Nanobody design against arsenate reductase

The nanobody covers a patch of arsenate reductase from Carnobacteriaceae where the end of a helix runs through a short loop into a strand, next to the N-terminus of the enzyme. The patch mixes acidic, polar and hydrophobic side chains.

Target sequence: MLVYYGHPTCTTCKRAEKWLDVNNIAYDWKNIKEETPSKELLTQLLENETVTKRRLFNTSGNLYKELGLKDKLDDLTTEEAVAYLINDGMLIRRPFVTNGKEVTVGFKEDQFSEIWG

Starting nanobody: QVQLQESGGGLVQAGGSLRLSCAASERISSNNYMGWFRQGPGKEREFAAAIRKHDGTTYYADSVKGRFTISRDNDKNTVYLQMNSLKPDDTAVYYCAALPPSRGGLVNDPNSYGYWGQGTQVTVSS

All structures and outcomes here come from computing and comparing models of the complex, and none is measured. Numbering runs sequentially along each chain, without an antibody scheme.

At the start, the binder's CDR2 faces target Asp21, Tyr27 and Trp29, while Tyr33 in CDR1 rests on target Ala26. CDR3 lies along the target loop from Asn24 to Ala26. Each round mutates the best design so far.

Round 1 makes G104I in CDR3, and predicted binding is reduced. Binder Gly104 only grazes target Met1, and with isoleucine the nanobody cannot be placed reliably. So slight a contact explains little, though the loop may need glycine's small size or backbone freedom. The starting design stays.

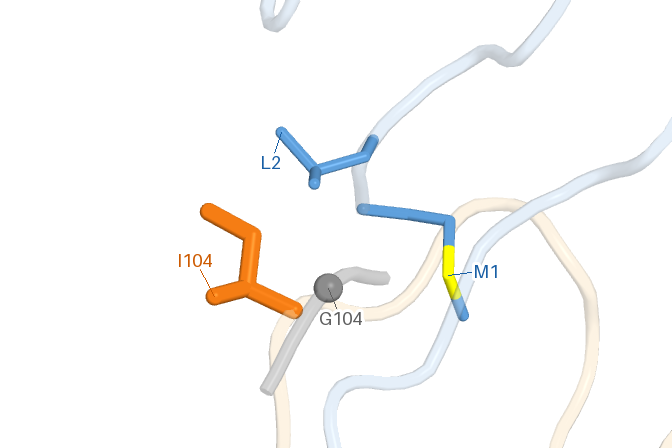
G104I near target Met1 and Leu2, with the old side chain in gray, the new one in orange and target residues in blue. Each close-up shows one of several predicted models, with close polar atoms joined by dashes; the text follows the consensus of the predictions, so the two can differ.

Round 2 tries Y59T in CDR2, which reduces predicted binding. Binder Tyr59 hydrogen-bonds to target Asp21 and lies against both Asp21 and Asn24. Threonine is probably too short to cover this surface. The modelled complex becomes uncertain, and the mutation is dropped.

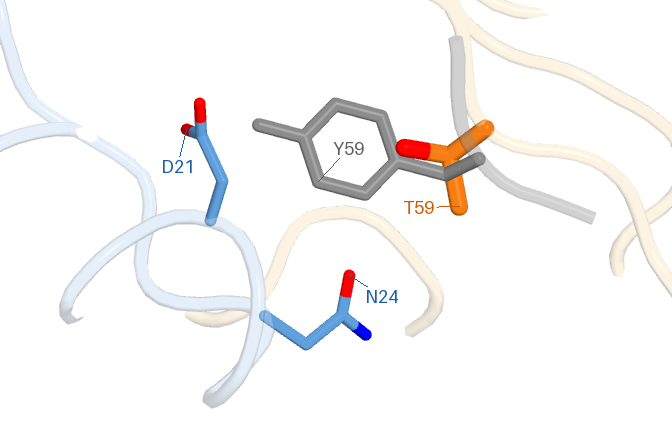
Y59T beside target Asp21 and Asn24.

With Y33T+R52Y in round 3, predicted binding is reduced. Binder Tyr33 sits on target Ala26, and binder Arg52 forms a salt bridge with target Asp21 and a hydrogen bond with target Tyr27. The variant has no dependable pose and is set aside. Losing either the ring at 33 or the charge at 52 could be responsible.

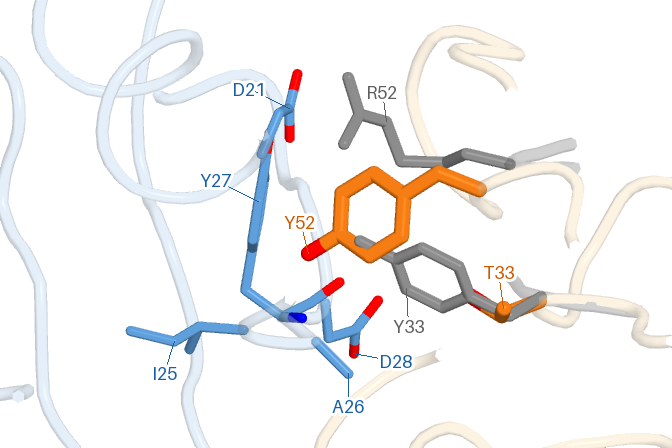
Y33T+R52Y laid onto the earlier design's pose, with target Asp21, Ala26 and Tyr27.

Round 4 combines Y59F+P101L+G105I, and predicted binding is improved. Binder Phe59 still leans on target Asp21 but gives up the hydrogen bond and the contact with target Asn24. In CDR3, Leu101 brushes target Met1, where proline brushed both Met1 and Asp28. Binder Ile105 keeps the backbone hydrogen bond to target Ala26 and adds hydrophobic contact with Met1. All three mutations carry forward, though this round cannot say which helps.

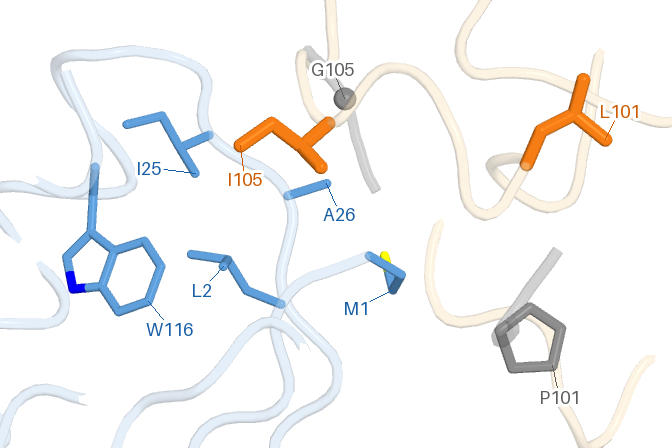
G105I and P101L with target Met1, Leu2, Ile25, Ala26 and Trp116.

Y33H, in round 5, greatly reduces predicted binding. In the best design so far, binder Tyr33 both covers target Ala26 and hydrogen-bonds to the backbone of target Tyr27. Histidine is aromatic but shorter and more polar, so it probably cannot do both jobs. No clear placement emerges, and tyrosine stays.

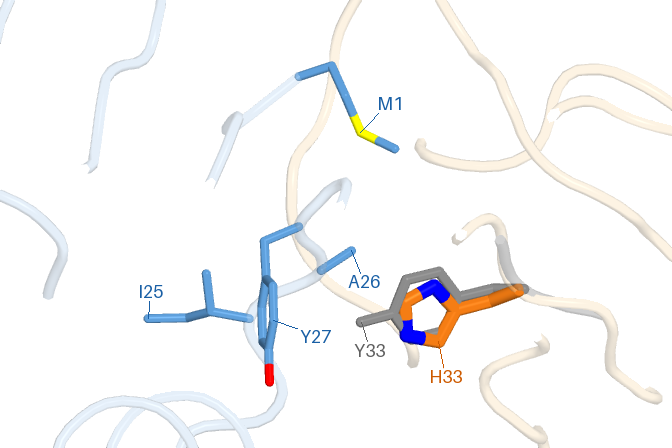
Y33H with target Met1, Ile25, Ala26 and Tyr27.

Round 6 introduces D55R+F59Y+N108D, and predicted binding is sharply reduced. Beforehand, binder Asp55 has no lasting target contact, Phe59 touches target Asp21, and Asn108 touches target Asn24. Afterwards the pose is too doubtful to read. A new negative charge at 108 may suit this partly acidic patch poorly, but the three effects cannot be separated. None is kept.

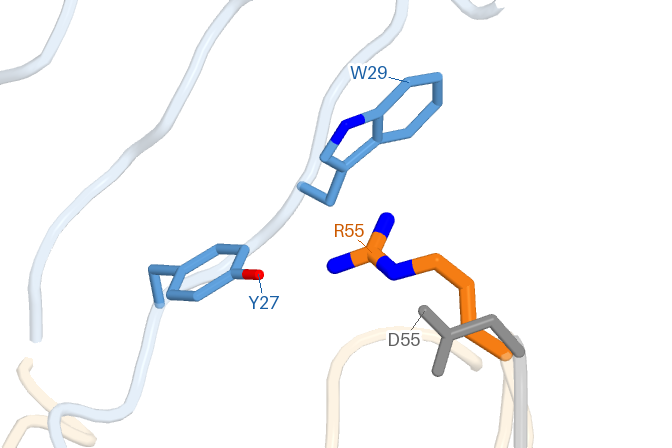
D55R laid onto the earlier design's pose, near target Tyr27 and Trp29.

After V107H in round 7, predicted binding is much reduced. Val107 in CDR3 makes a backbone hydrogen bond with target Asn24 and fits its side chain against Asn24 and Ala26. A larger, polar ring plausibly disturbs that close approach of the two backbones. The variant finds no convincing position, so valine remains.

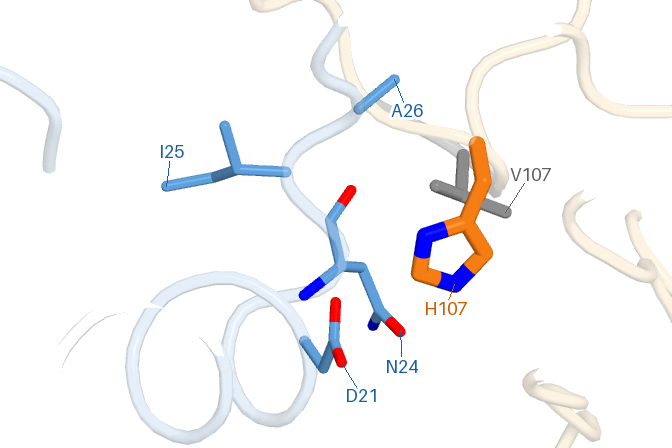
V107H laid onto the earlier design's pose, with target Asp21, Asn24, Ile25 and Ala26.

Round 8 makes R52S, which strongly reduces predicted binding. Serine has neither the charge for arginine's salt bridge to target Asp21 nor, most likely, the reach for its hydrogen bond to target Tyr27. The complex loses its defined arrangement, suggesting that binder Arg52 anchors CDR2. Arginine is retained.

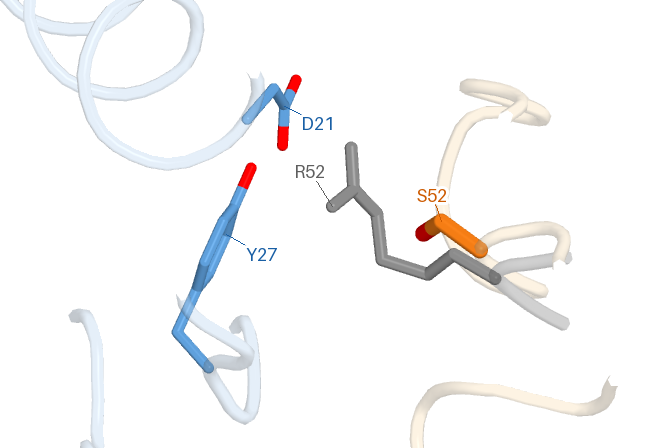
R52S facing target Asp21 and Tyr27.

In round 9, N32P in CDR1 improves predicted binding. Binder Asn32 hydrogen-bonds to target Asp28, whereas proline nestles against both Asp28 and Met1. That fit apparently outweighs the lost bond, and proline may also stiffen the loop next to binder Tyr33. This becomes the best design so far.

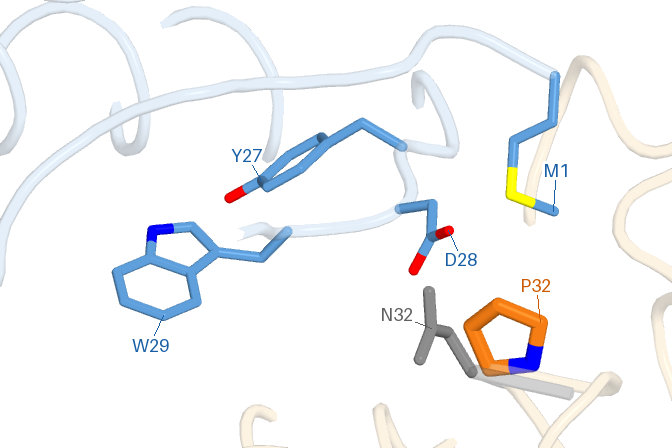
N32P with target Met1, Tyr27, Asp28 and Trp29.

Round 10 tries F59Y alone, and predicted binding is reduced. The restored hydroxyl hydrogen-bonds to target Asp21 again, and the ring still touches that residue. An extra hydrogen bond need not be a gain: it may fail to repay the cost of stripping water from the two polar groups. Phenylalanine stays.

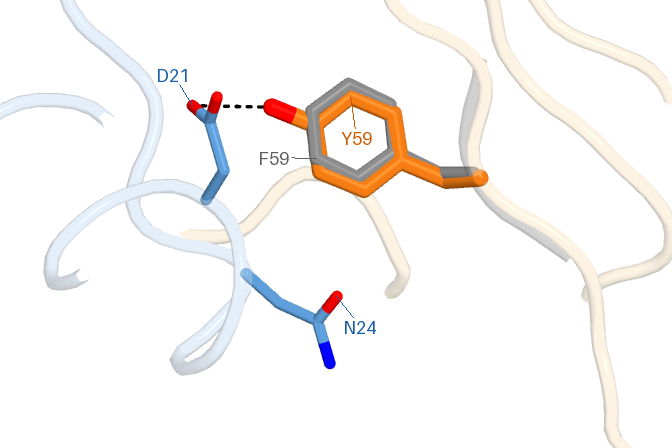
F59Y beside target Asp21 and Asn24.

With I105G in round 11, predicted binding is improved. Both residues make the backbone hydrogen bond to target Ala26, and by now the isoleucine has no steady contact with target Met1. The contacts do not explain the gain, although glycine may let CDR3 settle with less strain. Glycine carries forward, showing that a mutation accepted in a group can be worth undoing.

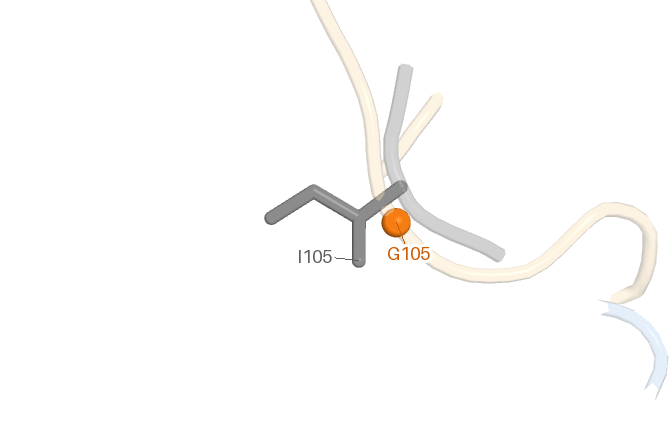
I105G, with no target residue close enough to draw.

R103F, in round 12, leaves predicted binding essentially unchanged. This CDR3 position hydrogen-bonds to target Met1 backbone to backbone with either residue, which probably explains why such different side chains are tolerated. The best design so far keeps Arg103.

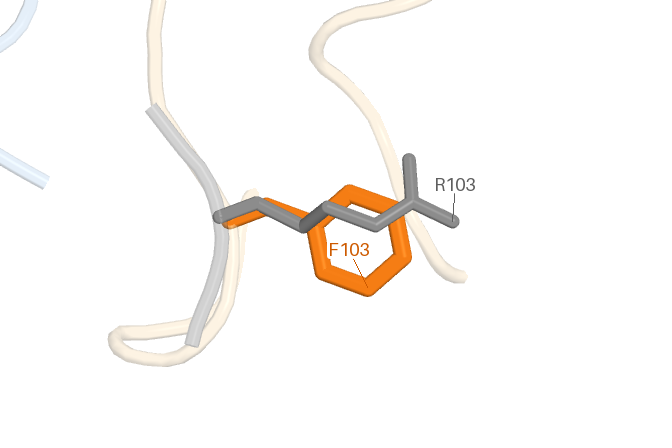
R103F, with no target residue near enough to be shown.

Round 13 makes Y33G, and predicted binding is greatly reduced. Glycine removes both the ring that covers target Ala26 and the hydroxyl available to the backbone of target Tyr27. As with histidine, the nanobody's placement becomes unreliable, so the full tyrosine appears to matter and is kept.

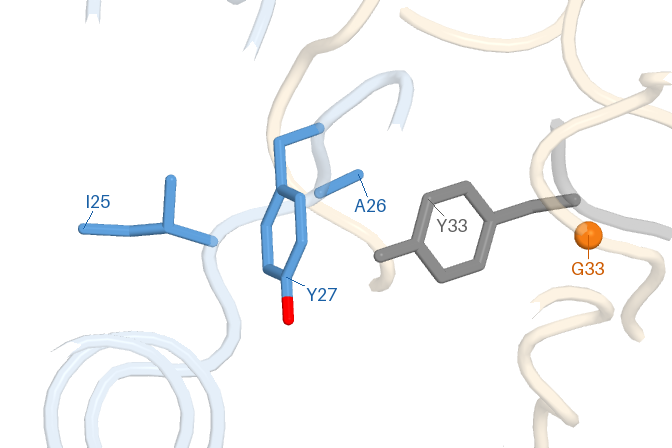
Y33G with target Ile25, Ala26 and Tyr27.

G105L in round 14 reduces predicted binding. The backbone bond to target Ala26 survives, and binder Leu99 even gains contact with Ala26, so no lost contact accounts for the result. As with isoleucine, a bulky side chain may strain the loop. Glycine remains.

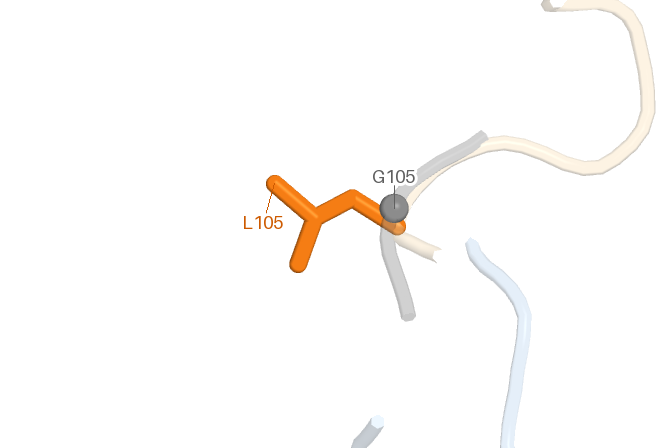
G105L, with no target residue within drawing distance.

Round 15 tests P32S, and predicted binding is sharply reduced. Binder Pro32 lies against target Met1 and Asp28, while serine holds no consistent contact. It offers neither proline's fit nor the hydrogen bond that asparagine made, and it may loosen CDR1 too. Proline is retained.

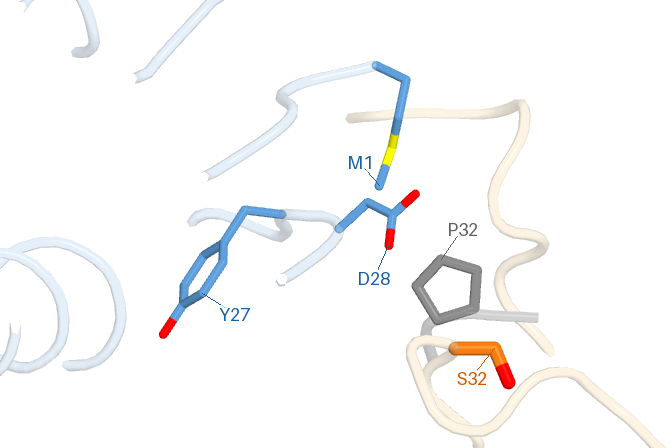
P32S with target Met1, Tyr27 and Asp28.

After G105Y in round 16, predicted binding is strongly reduced. Tyrosine preserves the backbone bond to target Ala26 and adds contact with target Met1, so again the contacts give no reason. Together with isoleucine and leucine, it suggests that bulk here costs more than any added contact returns. The mutation is dropped.

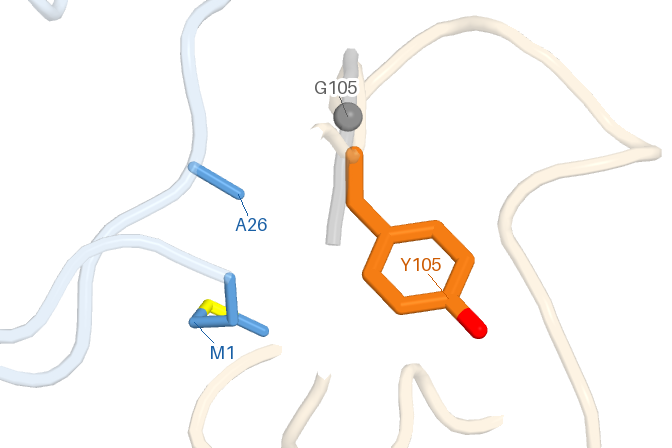
G105Y near target Met1 and Ala26.

Round 17 pairs K53S+L101P, which improves predicted binding. Position 53 in CDR2 has no stable target contact as either lysine or serine. Binder Leu101 by this stage rests on target Asp28, whereas proline only skims Asp28 and Met1. An effect on loop shape is possible, but the contacts do not explain the gain and neither mutation can be credited alone. Both are kept.

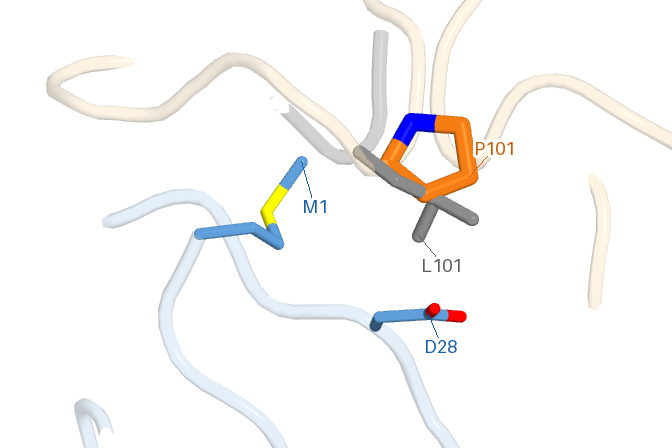
L101P near target Met1 and Asp28.

The best design overall is the one from round 17, which differs from the start by N32P+K53S+Y59F. Its predicted binding is greatly improved over the starting nanobody, and its interface is modelled with confidence.

Final nanobody: QVQLQESGGGLVQAGGSLRLSCAASERISSNPYMGWFRQGPGKEREFAAAIRSHDGTTFYADSVKGRFTISRDNDKNTVYLQMNSLKPDDTAVYYCAALPPSRGGLVNDPNSYGYWGQGTQVTVSS

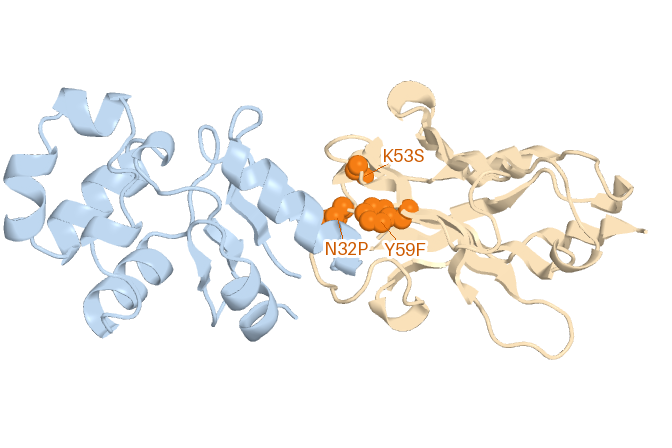
The whole final complex, with the target in pale blue, the binder in pale orange and the side chains that differ from the start as orange spheres.

Against this target, the predictions favor a binder built around three side chains: a long, positive Arg52 reaching target Asp21 and Tyr27, Tyr33 covering target Ala26 and bonding to the Tyr27 backbone, and a compact, nonpolar Val107 against target Asn24 and Ala26. They prefer proline at binder position 32, against target Met1 and Asp28, and phenylalanine over tyrosine at 59, against target Asp21. CDR3 holds on largely through its backbone, with positions 103, 105 and 107 bonding to target Met1, Ala26 and Asn24 respectively. Position 103 accepts arginine or phenylalanine, while 104 and 105 do best as glycine among the residues tried. Binder Ser53 and Pro101 are supported only as a pair, and binder His54 and Leu106, which touch target Trp29 and Ile25, remain untested. The predictions disfavor shortening the side chains at 33, 52 or 59, putting serine at 32 or histidine at 107, and adding bulk at 104 or 105.